Engineer: The target is the ribonuclease VapC from Microbacterium, and the binder is a nanobody directed at a mostly helical patch.

Target sequence: MLIYVDTSAALKRVFEEDESAALMTAIDEAVLGGDRLISSHLTRVELGRGIRRRIEFESHARLTSAFEAATADIAFAPMSPSIIESARIIGPPVLRSLDAIHLAAAIAVGAGEVWTYDERLAAASEEMGIVARMPS

Starting nanobody: EVQLVESGGGLVQPGGSLRLSCAASDYTFSYLPMGWYRQAPGKGREFVAAIGRSGITKYADSVKGRFTISRDNSKNTVYLQMNSLRAEDTAVYYCAATYSILRGFEYWGQGTQVTVSS

The predicted pose of the binder on its target:
């Protein structure tokens, strides 16, 4: 099964939060069980910028290591024009643009589940018939 | 990049104990599963013990009950407590780390010699 992992989930692999231990266990169990993690290149941009904001002006090596940890075992799908066009109209009007791109990408790659800690993206995924998970 | 430095090796009598330490470079330690491997002369590298980010441990059957892996994230250090040492434990012990469970351990220390002889 393909599991779409958004930025909010990937960030918990780098910054220890209440759900981080549960997330890391769930990822290990899923991948070892034959599931595969996928995301979009949007996630790479969001992670790079998000890590830089949280780690402040740390060394380049430290930023690179955090990015490697956040993206480990994740495949990244291209952001095709069809994904962008779908994102323009997908989901309820309150779904923010970046989350709409995540949802459109998850559908386009045929993800069976979306793993996210963003409640709006989780709700929109469920409305589209894709199981949303927030391991805790 | 991740840099790993082992210490604590030495010469010990059978039945003795040693504690190996592996210091990891800076901030990256808490992201990483860590492990210990060993290599005896003329043999391949073999798994000894591993510890995950959450503290879950795994051991080779040959060391269960004698060796204990632990980590101290505040010191960026992983430890291997080796008790009841035997001659067959003689090897160079390597600390290892990875970001990826699919790729296996990717970063290795220089190794520290453990010699068990009467």
């Amino acid at each position: 099964m393909l599991i779409y992992v958004d930025t909010s989930a990937a960030l918990k692999r780098v910054f220890e939060e209440d759900e981080s231990a549960a997330l890391m266990t769930a990822i290990d169990e899923a991948v070892l069980g034959g599931d595969r993690l996928i995301s979009s290149h949007l996630t790479r941009v969001e992670l790079g910028r998000g890590i830089r904001r949280r780690i402040e002006f740390e060394s380049h090596a430290r930023l690179t290591s955090a990015f490697e940890a956040a993206t480990a075992d994740i495949a990244f799908a291209p952001m095709s024009p069809s994904i962008i066009e779908s994102a323009r109209i997908i989901g309820p009007p309150v779904l923010r643009s970046l989350d709409a791109i995540h949802l459109a990408a998850a559908i386009a790659v045929g993800a069976g589940e979306v793993w996210t800690y963003d409640e709006r993206l989780a709700a929109a995924s469920e409305e589209m018939g894709i199981v949303a998970r927030m391991p805790s | 990049e991740v840099q790993l430095v082992e210490s604590g090796g030495g010469l010990v009598q059978p039945g003795g104990s040693l504690r190996l330490s592996c210091a990891a470079s800076d901030y990256t330690f808490s992201y990483l599963p860590m492990g210990w491997y060993r290599q005896a002369p003329g043999k391949g590298r073999e798994f000894v013990a591993a510890i995950g980010r959450s503290g879950i441990t795994k051991y080779a059957d040959s060391v269960k009950g004698r060796f204990t892996i632990s980590r101290d994230n505040s010191k960026n250090t992983v430890y291997l407590q080796m008790n009841s040492l035997r001659a067959e434990d003689t090897a160079v012990y390597y600390c290892a780390a990875t970001y990826s469970i699919l790729r296996g351990f990717e970063y290795w220390g220089q190794g520290t010699q453990v010699t068990v002889s009467s």

Analyst: Every structure and binding effect here is inferred by computation, not measured. Numbering runs sequentially along each chain. In the starting nanobody, CDR1 lies against target Val14, Ile55, Arg62 and Ala69, CDR2 meets target Met24, and CDR3 spans target Val31, Leu32, Ser65, Glu68, Ala69 and Asp73.

Engineer: Does Arg53→Gly in CDR2 make the binder stick better?

Analyst: No, predicted binding is worse. Arg53 rests against target Met24, despite the like charge of target Arg13 nearby. The variant has no reliable pose, perhaps because glycine removes that packing and loosens the loop.

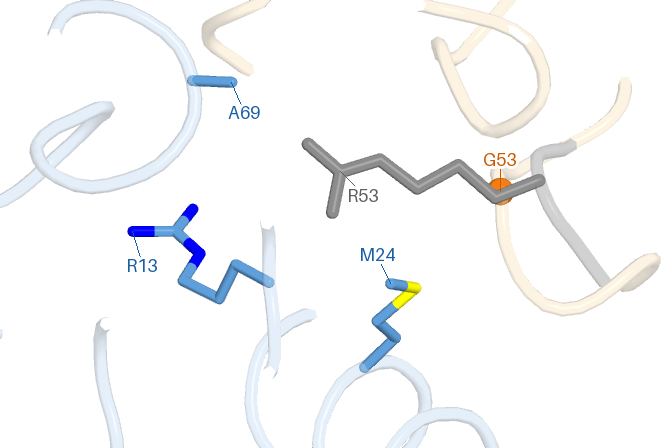
Arg53→Gly near target Arg13, Met24 and Ala69, with the old side chain gray, the new orange and target residues blue. Here and below, any dashes link polar atoms that lie close in one sampled model; the text follows the consensus of the predictions, so the two can differ.

Engineer: How do Arg53→Met and, in CDR3, Ile101→Phe affect recognition?

Analyst: Predicted recognition suffers greatly. Ile101 fits against target Val31 and Leu32, where a ring may be too bulky. No convincing pose emerges, and losing Arg53 could also be responsible.

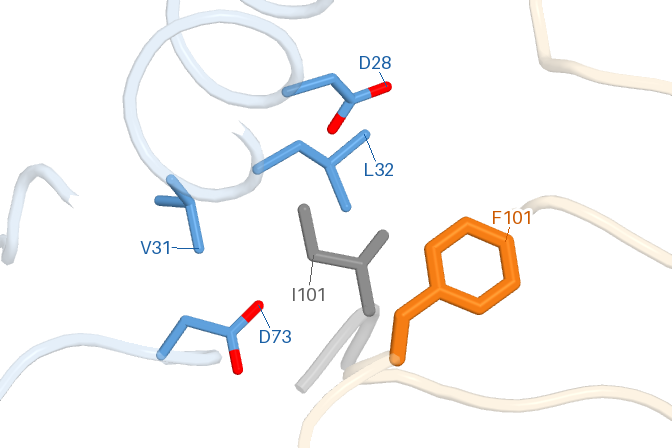
Ile101→Phe overlaid on the earlier pose, near target Val31, Leu32 and Asp73.

Engineer: Is binding better or worse with Tyr31→Ile, Ile101→Leu and Leu102→Ala?

Analyst: Far worse, by prediction. Tyr31 in CDR1 covers target Val14 and Ala69, while Leu102 in CDR3 meets target Val31 and Asp73. Shrinking both while reshaping residue 101 probably sacrifices packing, though the variant's placement is uncertain.

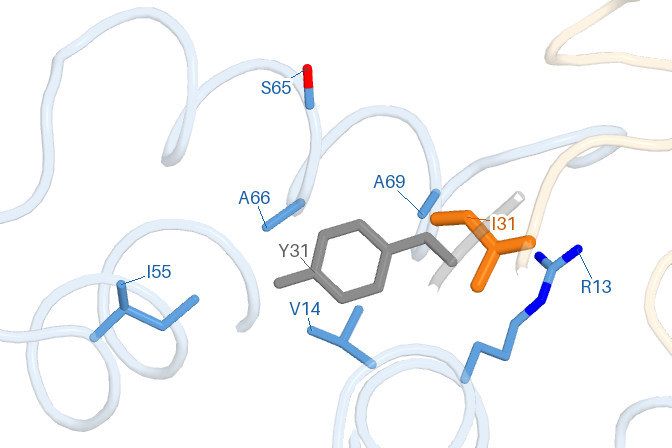
Tyr31→Ile near target Val14, Ser65 and Ala69.

Engineer: Does Leu102→Tyr alone improve binding?

Analyst: No, computed binding is far worse, with no dependable pose. Leu102 sits against target Val31 and hydrogen-bonds through its backbone to target Asp73. A larger ring may disrupt that arrangement.

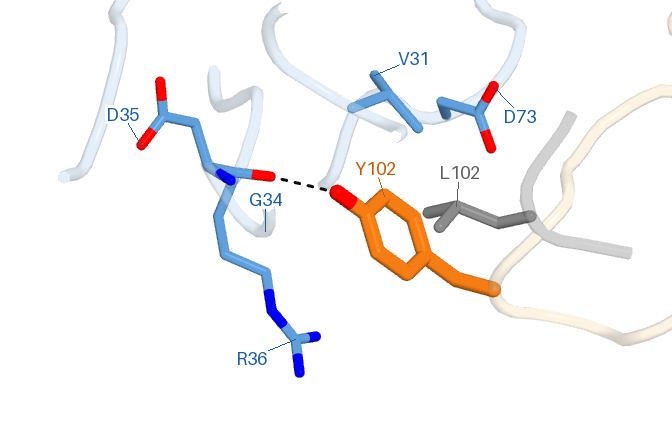
Leu102→Tyr near target Val31, Arg36 and Asp73.

Engineer: What do Phe29→Ile and Leu102→Arg do to recognition?

Analyst: Modelled recognition falls sharply, and the pose is unresolved. Phe29 in CDR1 has no steady target contact but may support its loop. Arginine replaces leucine's hydrophobic side chain with a charged one near target Val31 and Arg36. Either could hurt.

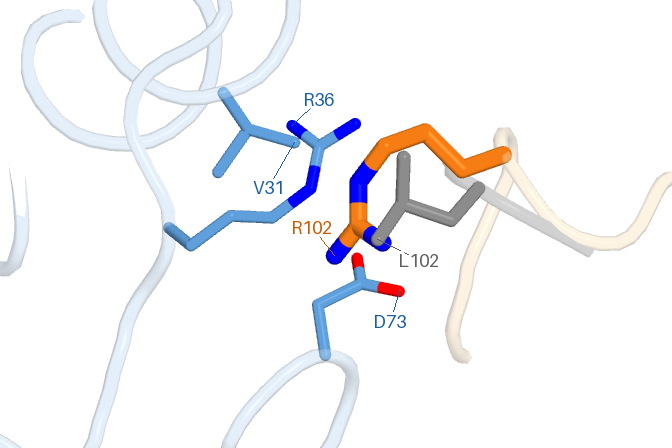
Leu102→Arg overlaid on the earlier pose, near target Val31, Arg36 and Asp73.

Engineer: Do Thr28→Phe and Tyr31→Asn in CDR1 leave binding better or worse?

Analyst: Better, as predicted, and this becomes the working design. Thr28 only grazes target Ser65, whereas phenylalanine covers target Val14, Arg62, Ser65 and Ala66. The pose shifts, Asn31 makes no lasting contact, and binder Tyr99 loses its hydrogen bond to target Ser65. The added packing plausibly outweighs those losses.

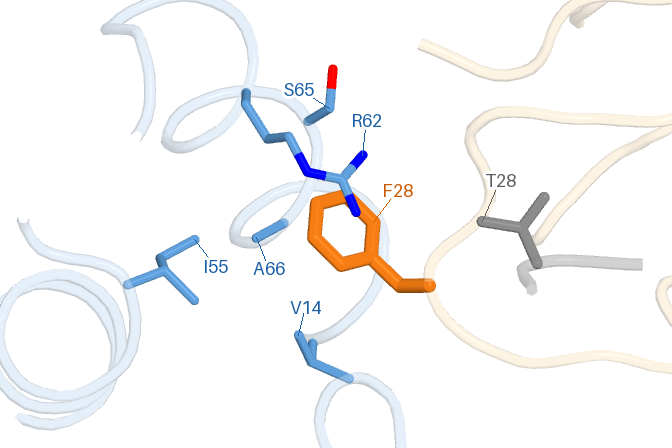
Thr28→Phe near target Val14, Arg62, Ser65 and Ala66, with the old binder overlaid on the new pose.

Engineer: Does Leu32→Phe in CDR1 help it stick?

Analyst: Yes, predicted binding improves greatly, and the substitution is kept. Leucine makes no consistent contact, but the longer ring reaches target Met24 and Ala69, suitable hydrophobic partners. Binder Asn31 also gains a hydrogen bond to the target's Arg13 backbone.

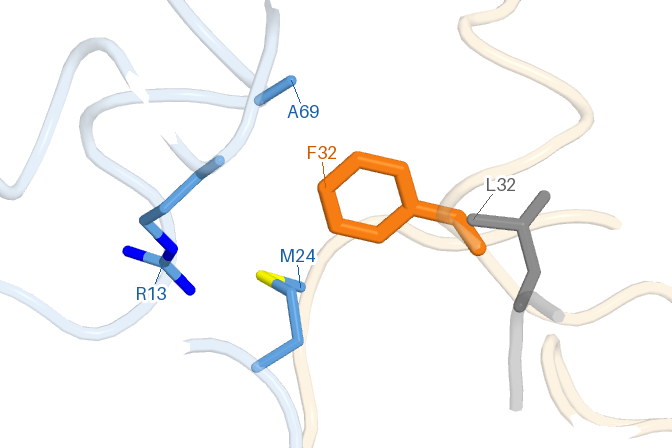
Leu32→Phe near target Arg13, Met24 and Ala69.

Engineer: How does recognition respond to Asn31→Tyr, Gly52→Leu and Ile101→Leu?

Analyst: It is predicted to suffer badly. Leu52 in CDR2 reaches target Asp28 and Leu32, but Tyr31 loses asparagine's hydrogen bond, and Leu101 loses isoleucine's contacts with target Ile27 and Leu32. Branching at 101 may matter, though it is not isolated here.

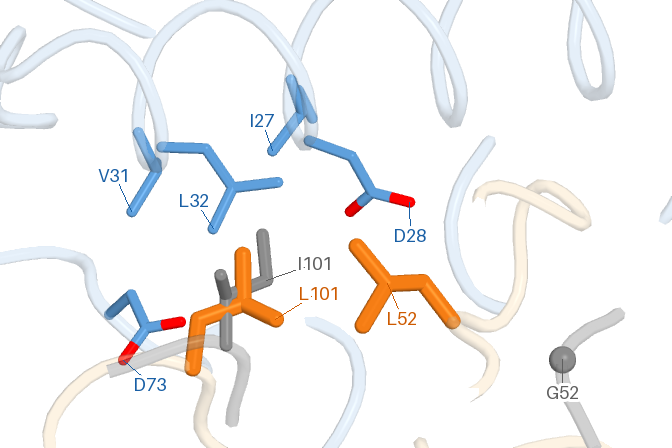
Ile101→Leu and Gly52→Leu near target Ile27, Asp28, Val31 and Leu32.

Engineer: Better or worse with Asn31→Asp and Phe32→Leu?

Analyst: Far worse in the model. The bond to the target's Arg13 backbone disappears, as does the ring's packing against target Met24 and Ala69. That fits phenylalanine's earlier benefit, although aspartate may contribute to the decline.

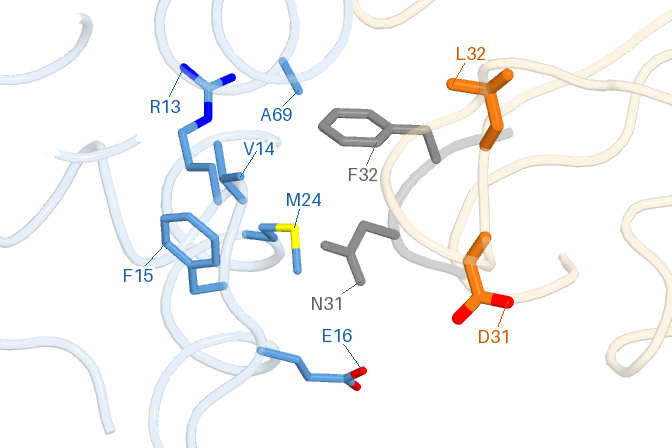
Asn31→Asp and Phe32→Leu near target Arg13, Met24 and Ala69.

Engineer: Do Asn31→Tyr, Pro33→His and Gly52→Leu strengthen binding?

Analyst: Yes, computed binding improves, and all three join the working design. In a shifted pose, Tyr31 hydrogen-bonds to the target backbone at Val14 instead of Arg13, and covers target Val14, Ser65, Ala66 and Ala69. Where proline and glycine had no steady contacts, His33 brushes target Asp28 and Leu52 meets target Asp28 and Leu32. The earlier Tyr31 and Leu52 variant fared poorly, so adding His33, retaining Ile101, or both seems important.

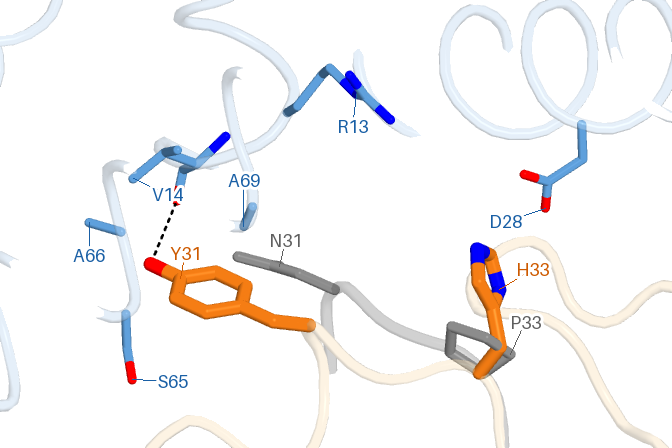
Asn31→Tyr and Pro33→His near target Val14, Asp28 and Ala69, with the old binder overlaid on the new pose.

Engineer: What is the effect of Tyr31→Arg on recognition?

Analyst: Predicted recognition drops steeply. Arginine forms a salt bridge with target Glu16 and bonds to the target backbone, but abandons packing against target Val14, Ser65 and Ala66. Binder Arg53 and Ser54 lose contacts too. The polar gains apparently cannot replace the ring's fit.

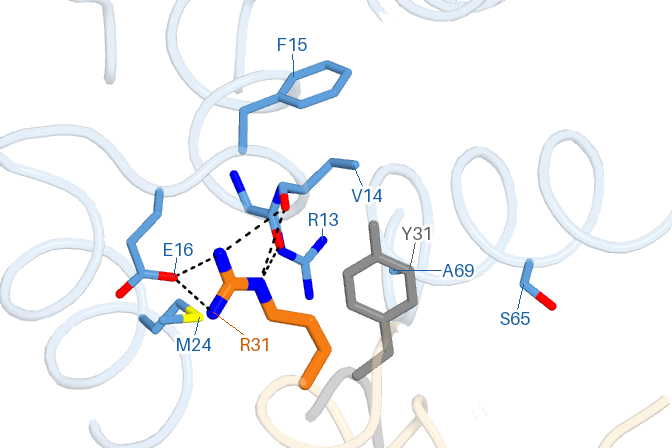
Tyr31→Arg near target Arg13, Val14 and Glu16.

Engineer: Does Tyr27→Ala in CDR1 leave binding better or worse?

Analyst: Neither; predicted binding is about equal, so Tyr27 stays. Its contact with target Arg62 vanishes with alanine and seems dispensable.

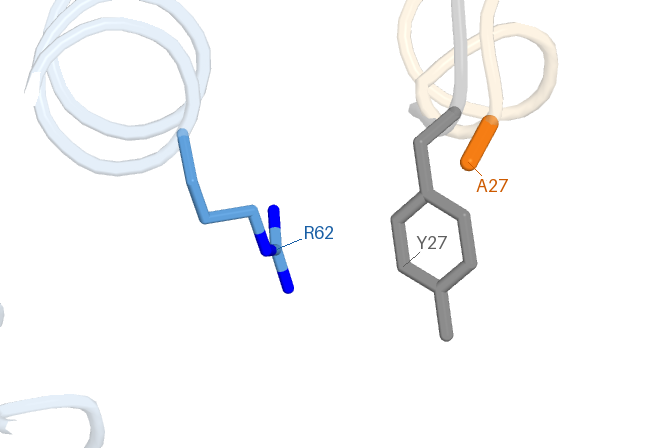
Tyr27→Ala near target Arg62.

Engineer: Do Phe28→Gln, Tyr31→Gln and Ile101→Lys improve the grip?

Analyst: No, modelled binding is far worse. Both glutamines still touch the target, but offer less hydrophobic surface than the rings. Lysine loses isoleucine's contacts with target Asp28 and Val31. Together they probably make the interface too polar.

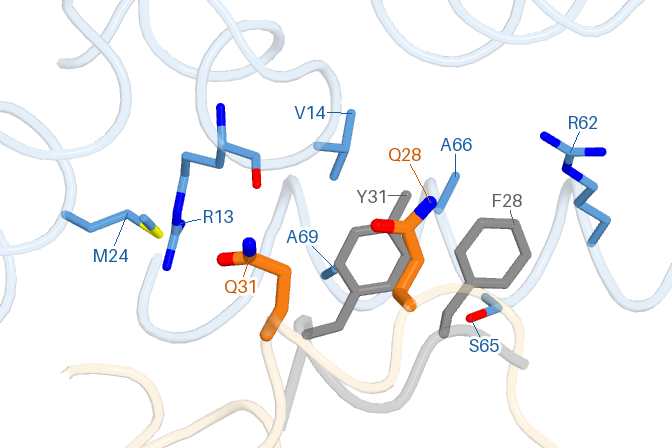
Tyr31→Gln and Phe28→Gln near target Arg13, Val14, Ser65 and Ala69.

Engineer: How do Tyr27→Leu, Tyr99→Asp and Ser100→Tyr affect recognition?

Analyst: It is expected to suffer greatly, with no trustworthy pose. In CDR3, Tyr99 lies along target Ser65, Glu68 and Ala69, and Ser100 hydrogen-bonds to target Asp73. Aspartate could repel that glutamate, while tyrosine could crowd serine's place.

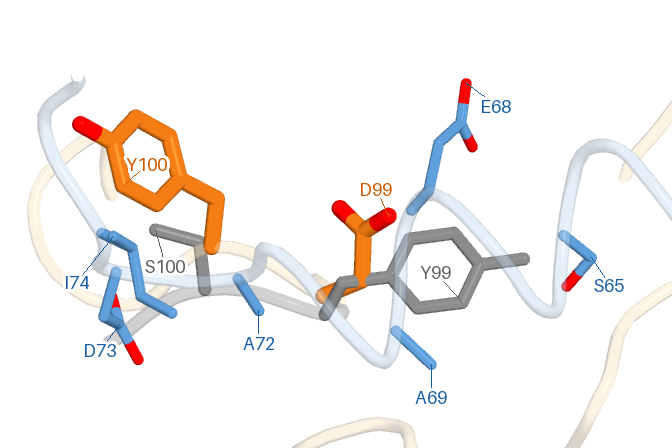
Tyr99→Asp and Ser100→Tyr near target Ser65, Glu68 and Asp73.

Engineer: Better or worse with Tyr27→Ile and Lys58→Ala?

Analyst: Neither; computed binding is roughly unchanged, and the working design stays. Isoleucine preserves the contact with target Arg62, and Lys58 in CDR2 only skims target Leu32, so alanine gives up little.

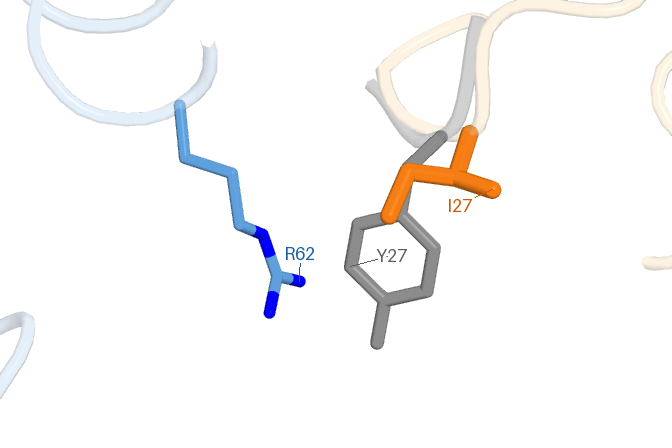
Tyr27→Ile near target Arg62.

Engineer: Do Tyr27→Leu, Ser54→Phe and Tyr99→Arg make it stick better?

Analyst: No, predicted binding is far worse. Phe54 in CDR2 touches target Ala21 and Met24 but forfeits serine's hydrogen bonds to target Asp28. Arg99 keeps tyrosine's contacts and pairs with target Glu68, yet binder Arg103 loses that same salt bridge, suggesting little net gain. Leu27 leaves target Arg62.

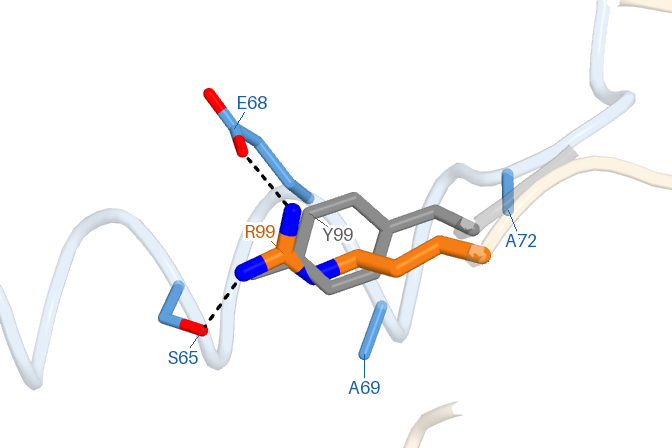
Tyr99→Arg near target Ser65, Glu68 and Ala69.

Engineer: What happens to recognition with Arg53→Tyr and Ser100→Lys?

Analyst: It deteriorates sharply in the prediction. Tyr53 still meets target Met24 and Lys100 reaches target Ala72, but the hydrogen bonds to the target's Arg13 backbone and Asp73 are gone. Packing apparently does not compensate.

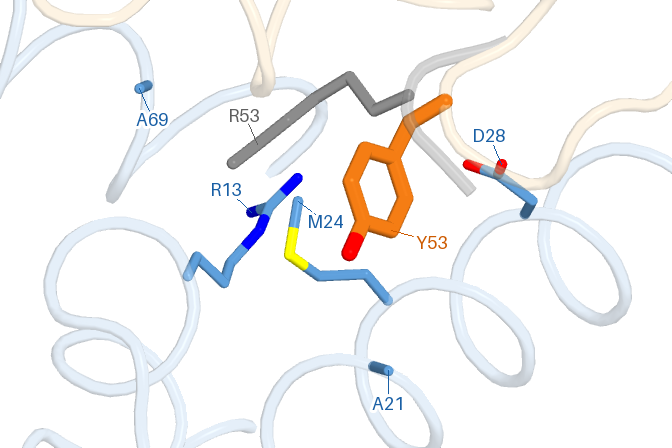
Arg53→Tyr near target Arg13 and Met24.

Engineer: Is binding better or worse with Tyr27→Phe and Arg53→Phe?

Analyst: Far worse, as modelled. Phe27 scarcely reaches target Arg62. Phe53 lies against target Ala21 and Met24 but lacks arginine's hydrogen bond. The pose shifts and binder Tyr31 leaves target Val14. Given the tolerance at 27, position 53 is the likelier cause.

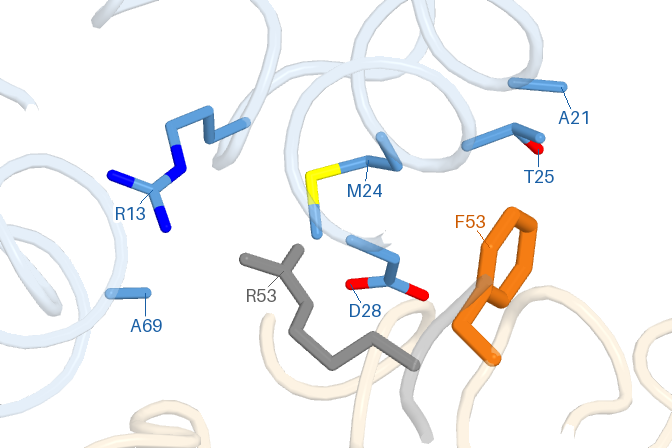
Arg53→Phe near target Arg13, Ala21 and Met24.

Engineer: Which design is best overall?

Analyst: The one carrying Thr28→Phe, Leu32→Phe, Pro33→His and Gly52→Leu, with Tyr31 restored. It is predicted to bind far better than the start, with a confidently modelled interface.

Final sequence: EVQLVESGGGLVQPGGSLRLSCAASDYFFSYFHMGWYRQAPGKGREFVAAILRSGITKYADSVKGRFTISRDNSKNTVYLQMNSLRAEDTAVYYCAATYSILRGFEYWGQGTQVTVSS

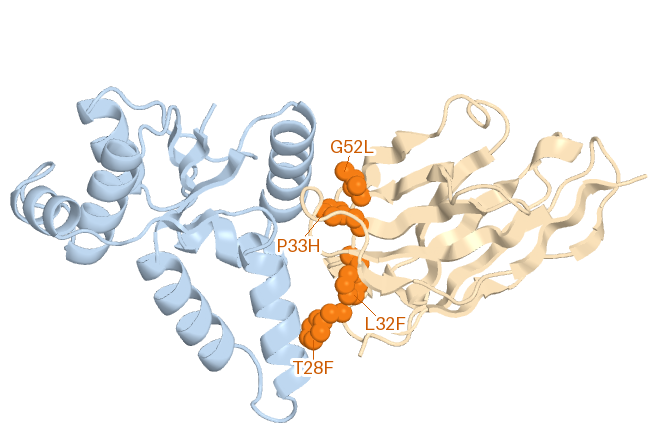
The final complex, with the target pale blue, the binder pale orange and side chains differing from the start as orange spheres.

Engineer: What does this target want from a binder?

Analyst: The predictions favor aromatic rings at binder positions 28 and 31, covering the target surface around Val14 and Ser65. Phe32 gives the clearest single gain, although it has no steady contact in the final pose.

In CDR2, they favor Leu52 against target Leu32, Arg53 bonding to the target's Arg13 backbone, and a small, polar Ser54 at target Asp28. In CDR3, they favor Tyr99 along the helix, Ser100 bonding to target Asp73, and aliphatic Ile101 and Leu102 against target Val31, their backbones also engaging target Asp73. Several of these preferences rest on combined substitutions.

Binder position 27 looks tolerant. The predictions argue against replacing Arg53, putting bulky rings at 54 or 100 to 102, and trading fitted hydrophobic side chains for charges, even when a salt bridge appears.